# Reshaping a minibinder against RsfS, one side chain at a time

The surface this binder covers is a face of β-sheet on the ribosomal silencing factor RsfS from Bacillota. Aromatic and aliphatic side chains fill its middle, charged residues line one edge, and loops and a helix border it. The binder is a helical protein of 65 residues.

Target sequence: MKKKTENQTETLAKSICEFLSSKKGEDIVLIDVREKTSLCDYFIVASGRSTQQVKALCENLEDKLSAEGLEPKRTEGVRDGRWGVLDYGDVIVHVFNDESRLFYHLERLWEDGENVVRYAD

Starting binder sequence: SKRRLIRRAERVLEKLKEKNPELYKFFKEPFDEFVEPIEGEEEDAESAMFRLLLMVVLIQLYLNQ

Computed backbone of the complex, before any changes:
Amino acid sequence: MKKKTENQTETLAKSICEFLSSKKGEDIVLIDVREKTSLCDYFIVASGRSTQQVKALCENLEDKLSAEGLEPKRTEGVRDGRWGVLDYGDVIVHVFNDESRLFYHLERLWEDGENVVRYAD
Amino acid sequence: SKRRLIRRAERVLEKLKEKNPELYKFFKEPFDEFVEPIEGEEEDAESAMFRLLLMVVLIQLYLNQ
């Protein structure tokens, strides 16, 4: 919505979450970090079940956003598939391999925060 | 500075180790890779520092619950 409050960055972040969900990304979390760091406005954290899925999630997201005219400032770790990072400036996307149940630990500890929104699997 | 960021990472990793050893194990591996000698100060060095900073921020968010 836009009448009283407009946040184009939040709209982008939510669209990324929805896309990752449509590509079977797991445990997707949108985190408002504006009061926690100056790096960006939002972190998006998601997981894949394998290094191959992490690579695919990152590559598919990058292709989608590129088709919409948005390129990341940098990407890291996508080829390795353990912890992929896509930096879109005000939104930074993290995709973790869930082999060690990492996301379970991260999500559960942030569930009580007002700055955290979980997306459906 | 690189040294200052490494010291921040060490501090948050020590706290993480006590609170969540499994998450510590996950981040310890990339941390050790970041602190190894880097041949140059090229873009690879900047990329490594960026990931280290992101690691620190993620861990700090976790610890501040």

The binder's third helix lies across target Phe43, Trp83, Val85 and His94, reaching from the charged edge at target Arg74, Glu76 and Asp87 to target Leu109 and Trp110. Its second helix meets target Arg82, Phe96 and Leu102.

All structures here are predicted, and every effect on binding is computed from them rather than measured. Each mutant carries one change and is compared with the parent, the best design up to that point.

## Leucine in place of Phe50

Phe50, on the binder's third helix, rests against target Arg74, Asp87 and Ile92. In terms of predicted binding, leucine in its place makes the binder inferior to the parent. The mutant has no reliable placement on the target, so it is only an inference that this edge prefers a flat ring to a smaller, branched side chain. Phe50 stays.

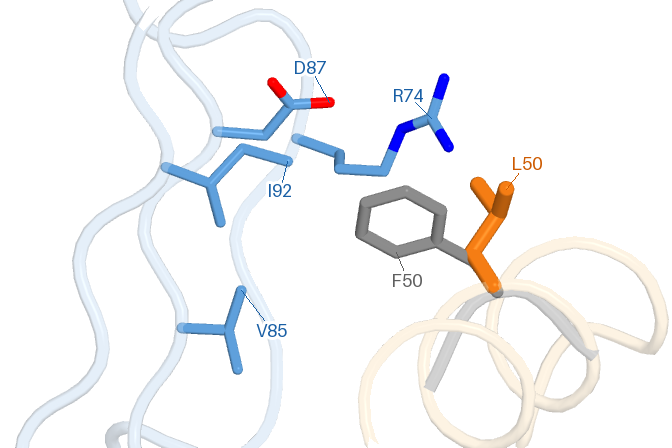
Leucine (orange) in place of Phe50 (gray), laid onto the parent's pose, with target Arg74, Val85, Asp87 and Ile92 in blue. These views use one predicted model apiece and draw its polar contacts as dashes; the text follows the consensus of the predictions, so the two can differ.

## Leucine in place of Val57

Binder Val57, two turns along the same helix, touches target Thr37 and Phe43. Introduce leucine and what you get is a decline in predicted binding. The modelled complex is too uncertain to show why, though the longer side chain may fit less easily. The parent stands.

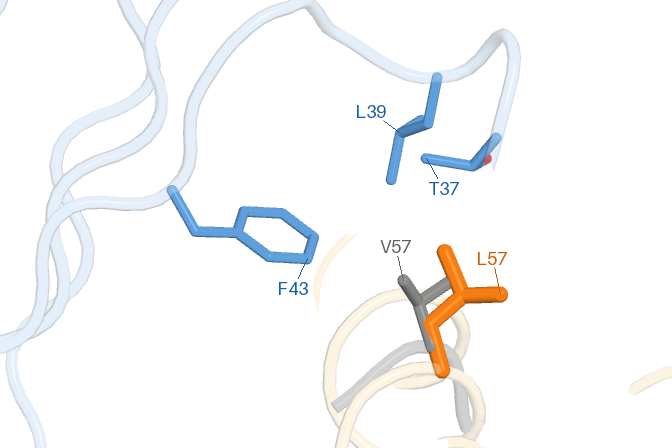
Leucine in place of Val57, beside target Thr37, Leu39 and Phe43.

## Aspartate in place of Phe27

From the binder's second helix, Phe27 meets target Trp83 and Phe96. Against the target, the aspartate mutant is predicted to perform far worse than the parent. No trustworthy pose emerges, but a small, charged group is probably a poor partner for two aromatic rings. The change is dropped.

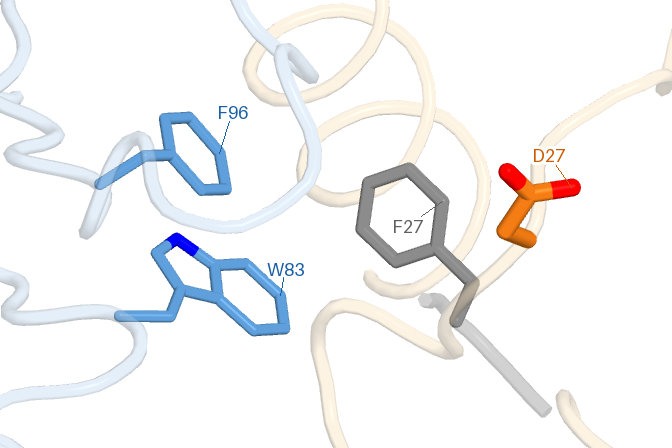
Aspartate in place of Phe27, laid onto the parent's pose, with target Trp83 and Phe96.

## Tyrosine in place of Phe50

Tyrosine adds a hydroxyl to the binder ring that lies against target Arg74, Asp87 and Ile92. In modelled binding, this change makes the binder far superior to the parent.

Tyr50 contacts target Arg74, Glu76 and Asp87 and forms a hydrogen bond with Asp87. Elsewhere, binder Phe34 reaches target Trp83, while binder Leu54 and Gln65 lose target Ile92 and Leu109, respectively. Tyrosine likely suits this charged edge because it keeps the ring's packing and adds a donor for the carboxylate. This mutant becomes the parent.

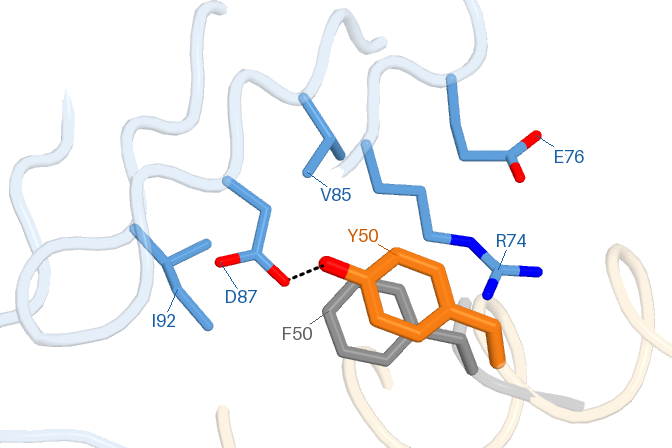
Tyrosine in place of Phe50, among target Arg74, Glu76, Asp87 and Ile92.

## Serine in place of Leu58

Leu58, on the binder's third helix, sits among target Phe43, Trp83, His94 and Phe96. Put serine there and the result is a large decline in predicted binding.

Ser58 touches only target Trp110, and the binder shifts: its Phe26 and Phe27 leave target Phe96 and meet target His105. A small polar side chain apparently cannot fill the aromatic hollow that positions the helix. Leu58 stays.

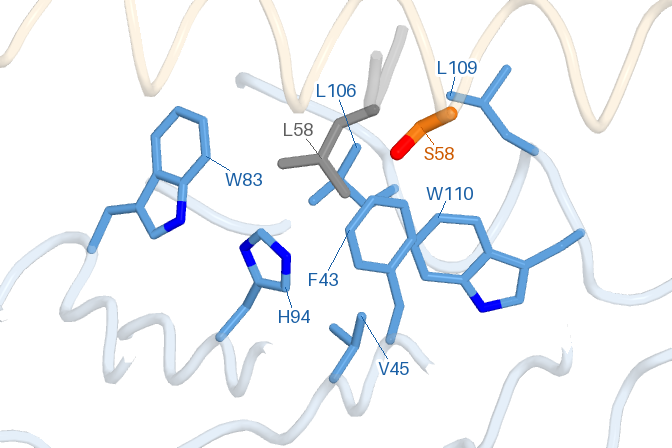
Serine in place of Leu58, with target Phe43, Trp83, His94 and Trp110.

## Leucine in place of Val57, alongside Tyr50

In the current parent, binder Val57 leans on target Phe43. The leucine mutant is computed to perform worse than this parent. Leu57 touches both target Thr37 and Phe43, so lost contacts do not explain the decline; touching more residues need not mean fitting better. Valine is retained.

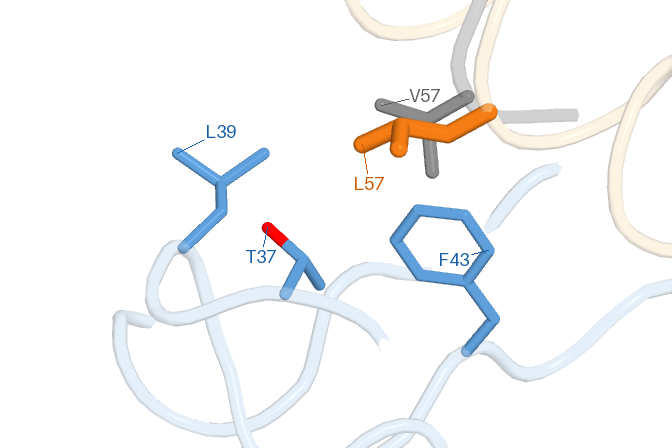
Leucine in place of Val57, near target Thr37, Leu39 and Phe43.

## Histidine in place of Arg51

Arg51, on the binder's third helix, lies against target Glu76 and Trp83 and hydrogen-bonds to the Trp83 backbone. For binding the target, histidine here is expected to make the binder far inferior to the parent.

His51 keeps those same contacts, while binder Tyr62 loses target Trp110. That hardly accounts for so large a drop, though a short, rigid ring may fit less well than a flexible chain. The change is discarded.

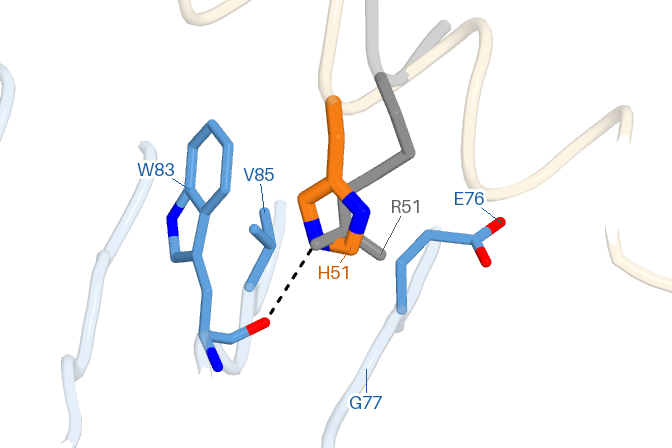
Histidine in place of Arg51, beside target Glu76, Trp83 and Val85.

## Glutamine in place of Phe26

Phe26, on the binder's second helix, nestles against target Phe96, Leu102 and Phe103. Introduce glutamine and predicted binding falls steeply.

Gln26 instead meets target Arg101 and His105, hydrogen-bonding to the latter. Binder Phe27 loses target Phe96, and binder Glu29 loses its salt bridge to target Arg82. The new hydrogen bond seemingly cannot repay the loss of hydrophobic packing. Phe26 stays.

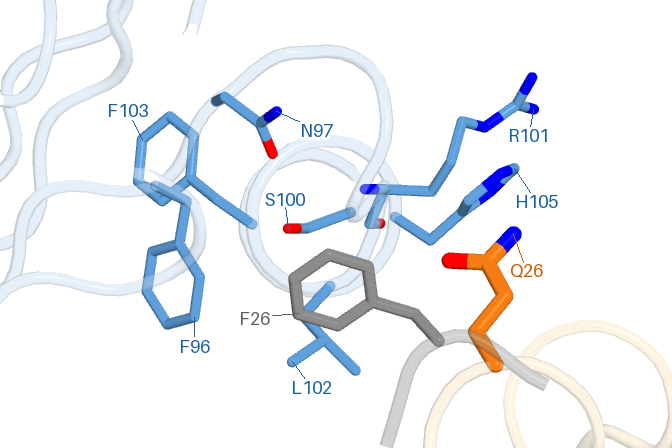
Glutamine in place of Phe26, with target Phe96, Arg101, Leu102, Phe103 and His105.

## Methionine in place of Arg51

This change removes the charge of binder Arg51, which contacts target Glu76 and Trp83 and bonds to the latter's backbone. Against the target, the methionine mutant is predicted to perform better than the parent.

Met51 gives up the hydrogen bond but keeps both neighbours and adds target Val85, and binder Leu54 regains target Ile92. Considered with the histidine result, this suggests that the site favors a flexible chain, preferably a nonpolar one. Met51 joins Tyr50 in the parent.

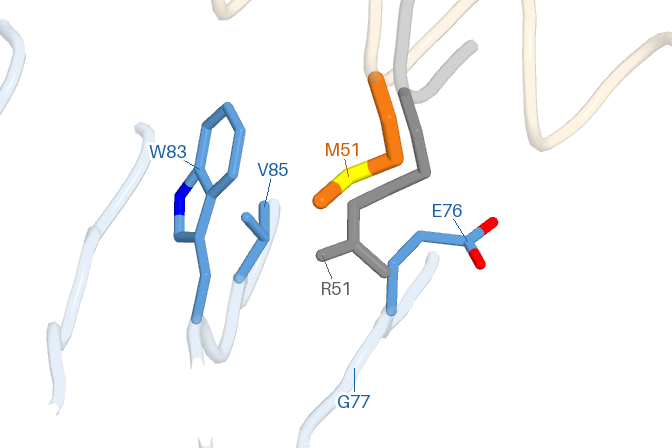
Methionine in place of Arg51, beside target Glu76, Trp83 and Val85.

## Isoleucine in place of Leu23

Leu23, on the binder's second helix, touches target Phe103 and Leu109. In predicted binding, isoleucine leaves the binder on par with the parent.

Ile23 only grazes target Phe103. Binder Gln65 picks up target Leu109, and binder Glu46 loses a salt bridge to target Arg74. Close packing at position 23 may matter little. The parent keeps leucine.

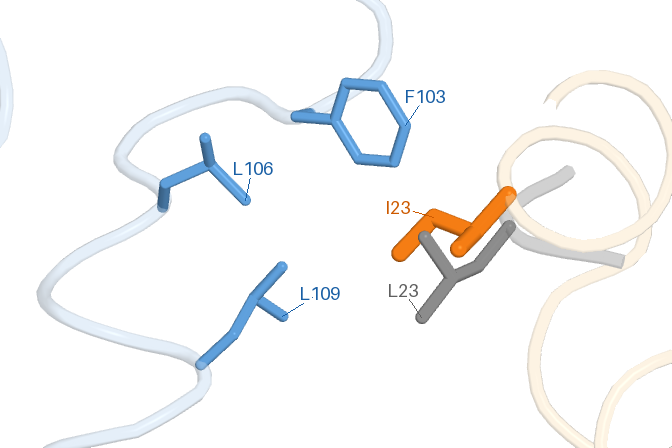
Isoleucine in place of Leu23, near target Phe103, Leu106 and Leu109.

## Isoleucine in place of Tyr62

Late in the binder's third helix, Tyr62 rests on target Leu109 and Trp110. Swap in isoleucine and you get no real shift in modelled binding.

Ile62 merely brushes target Leu102, His105, Leu106 and Leu109. Binder Asn20 and Leu23 gain contacts with target His105, perhaps offsetting the packing lost here and at binder Phe27 and Gln65. Tyr62 is kept.

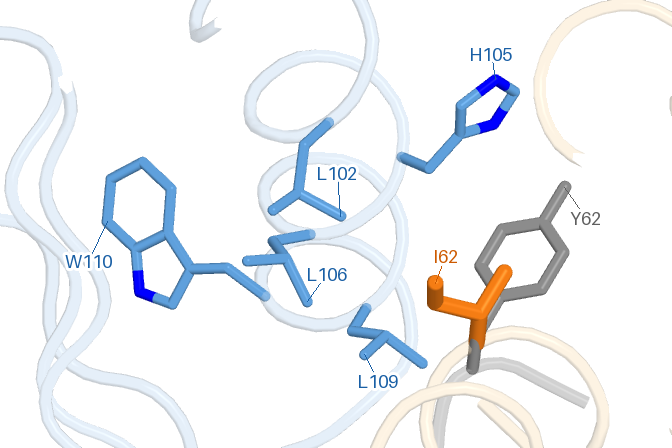
Isoleucine in place of Tyr62, with target Leu102, His105, Leu106, Leu109 and Trp110.

## Tyrosine in place of Leu58

In this parent, binder Leu58 is surrounded by target Phe43, Trp83, His94, Phe96 and Trp110. The tyrosine mutant is predicted to bind far worse than the parent.

Tyr58 touches only target Phe103 and Trp110, abandoning the sheet. Since serine also fares badly, the hollow probably needs a nonpolar side chain of about leucine's size. The parent is unchanged.

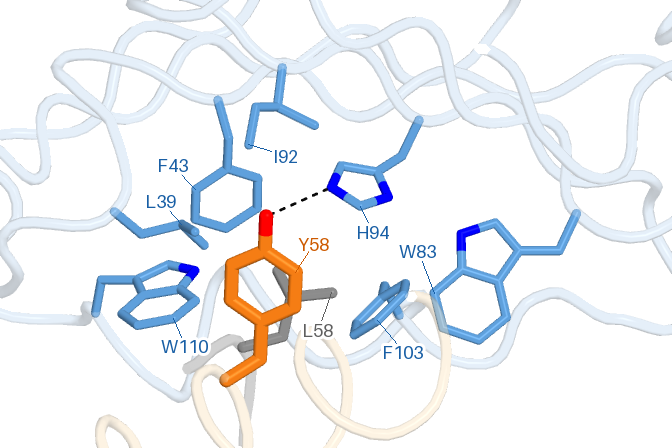
Tyrosine in place of Leu58, with target Phe43, Trp83, His94, Phe103 and Trp110.

## Phenylalanine in place of Pro30

Pro30, in the binder's second helix, makes no consistent contact with the target. In terms of computed binding, phenylalanine here makes the binder superior to the parent.

Phe30 lies against target Arg82 and Trp83, and binder Phe27 gains target Phe103. The ring likely covers surface that proline leaves unused, and removing a proline may also steady the helix. Phe30 is carried forward with Tyr50 and Met51.

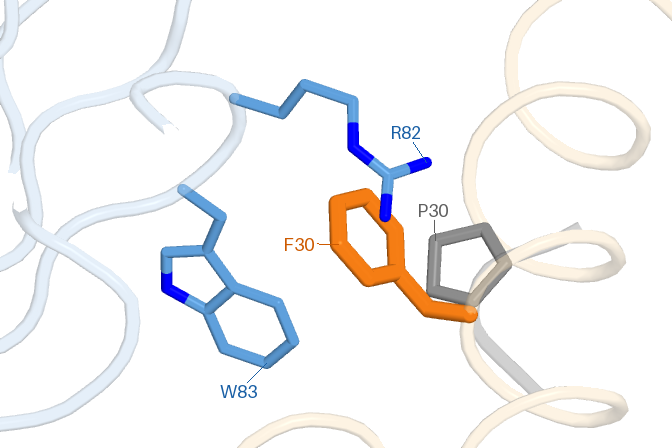
Phenylalanine in place of Pro30, beside target Arg82 and Trp83.

## Glutamine in place of Glu29

The neighbouring binder residue, Glu29, now makes only glancing contact with target Arg82. Introduce glutamine and predicted binding stays about level. Gln29 hydrogen-bonds to that arginine, suggesting that a neutral polar group serves as well as a charge. The change is not adopted.

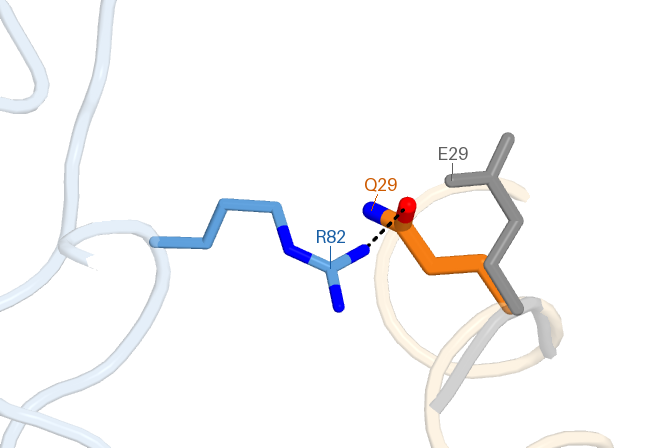
Glutamine in place of Glu29, next to target Arg82.

## Arginine in place of Leu54

Leu54, midway along the binder's third helix, presses on target Phe43, Trp83, Val85 and His94. Against the target, the arginine mutant is expected to perform far worse than the parent.

Of those partners, Arg54 keeps only His94. Losing central packing and bringing a charge onto a largely nonpolar surface are the likely costs. Leu54 stays.

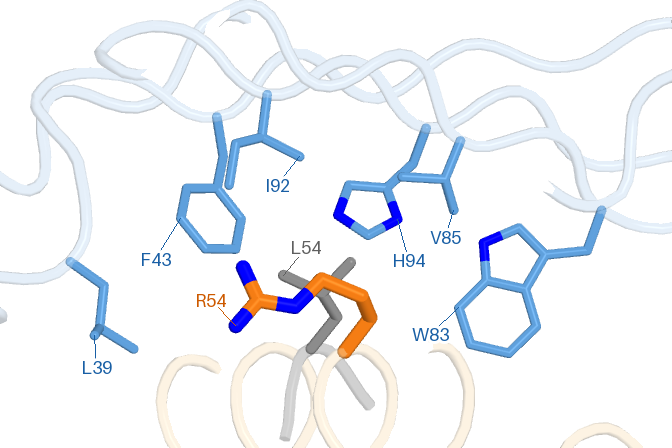
Arginine in place of Leu54, among target Phe43, Trp83, Val85 and His94.

## Alanine in place of Leu61

Leu61, on the binder's third helix, contacts target Ile31, Val33, Lys36 and Phe43. Trimming it to alanine leaves the binder on par with the parent in predicted binding.

Ala61 touches target Trp110, while binder Val57 and Asn64 take up target Val33 and Lys36, respectively. These neighbours may compensate, although binder Leu54 and Leu58 lose target Trp83. The parent retains Leu61.

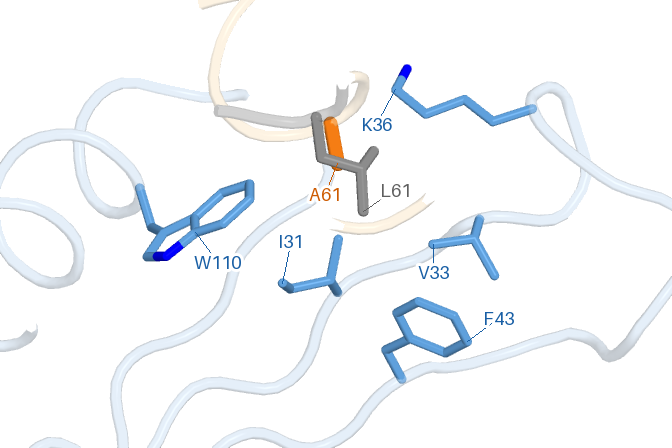
Alanine in place of Leu61, with target Ile31, Val33, Lys36, Phe43 and Trp110.

## Serine in place of Gln65

Gln65, at the binder's C terminus, lies against target Trp110. Put in serine and what you get is essentially no shift in computed binding. Ser65 keeps that contact and hydrogen-bonds to the backbone of target Leu109, but such a bond at a chain end probably adds little. Gln65 remains.

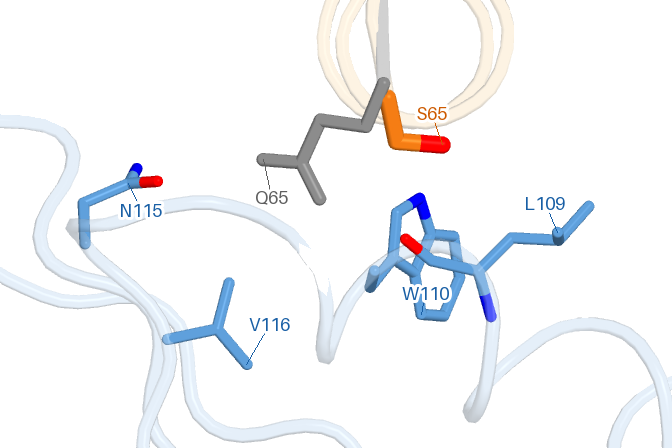
Serine in place of Gln65, near target Leu109 and Trp110.

## Glutamine in place of Tyr50

Binder Tyr50 spans target Arg74, Glu76 and Asp87 and hydrogen-bonds to Asp87. The glutamine mutant is predicted to perform far worse than the parent. It yields no dependable pose, but because glutamine can also donate hydrogen bonds, the result suggests that polarity without the ring is insufficient. Tyr50 stays.

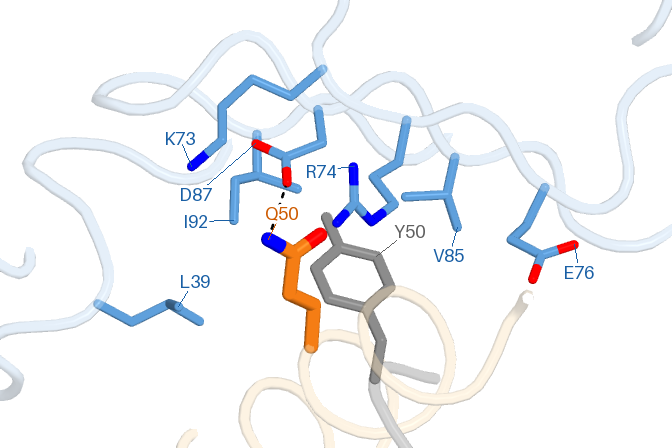
Glutamine in place of Tyr50, with target Arg74, Glu76 and Asp87.

## Glutamate in place of Tyr50

This change puts a negative charge where binder Tyr50 meets target Arg74, Glu76 and Asp87. In modelled binding, it makes the binder far inferior to the parent. The placement is again uncertain. Loss of the ring is a plausible cause, and the target's two carboxylates may also repel glutamate. The parent stands.

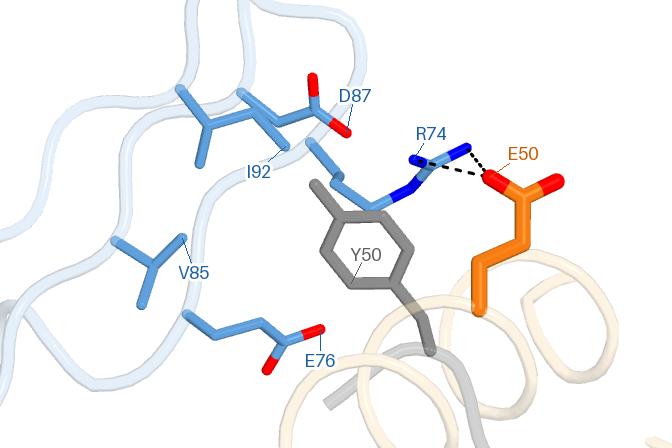
Glutamate in place of Tyr50, with target Arg74, Glu76, Asp87 and Ile92.

## Phe30, Tyr50 and Met51 together

The best design has phenylalanine in place of Pro30, tyrosine in place of Phe50 and methionine in place of Arg51. Its interface is modelled with confidence, and it is predicted to bind far better than the starting binder.

Final binder sequence: SKRRLIRRAERVLEKLKEKNPELYKFFKEFFDEFVEPIEGEEEDAESAMYMLLLMVVLIQLYLNQ

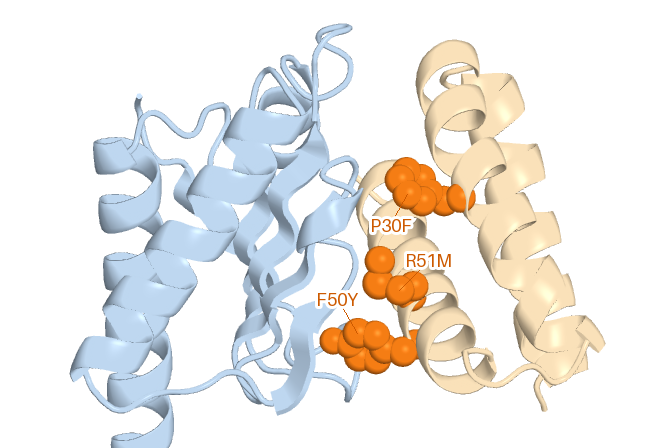
The whole final complex, with the target in pale blue, the binder in pale orange, and binder Phe30, Tyr50 and Met51 as orange spheres.

## What RsfS wants from a binder

The predictions favor a hydrophobic centre, with binder Leu54 and Leu58 over target Phe43, Trp83 and His94, and binder Phe26 and Phe27 against target Phe96 and Phe103. At the charged edge, they favor a ring at binder position 50 that can donate a hydrogen bond to target Asp87. Around target Trp83, they prefer a flexible nonpolar chain at binder position 51 and an aromatic ring at 30.

Binder positions 23, 29, 61, 62 and 65 each tolerate the one alternative tried, without predicted gain. The models argue against polar or charged replacements at binder positions 26, 27, 54 and 58, a bulky ring at 58, histidine at 51, leucine at 57, and giving up the ring at 50.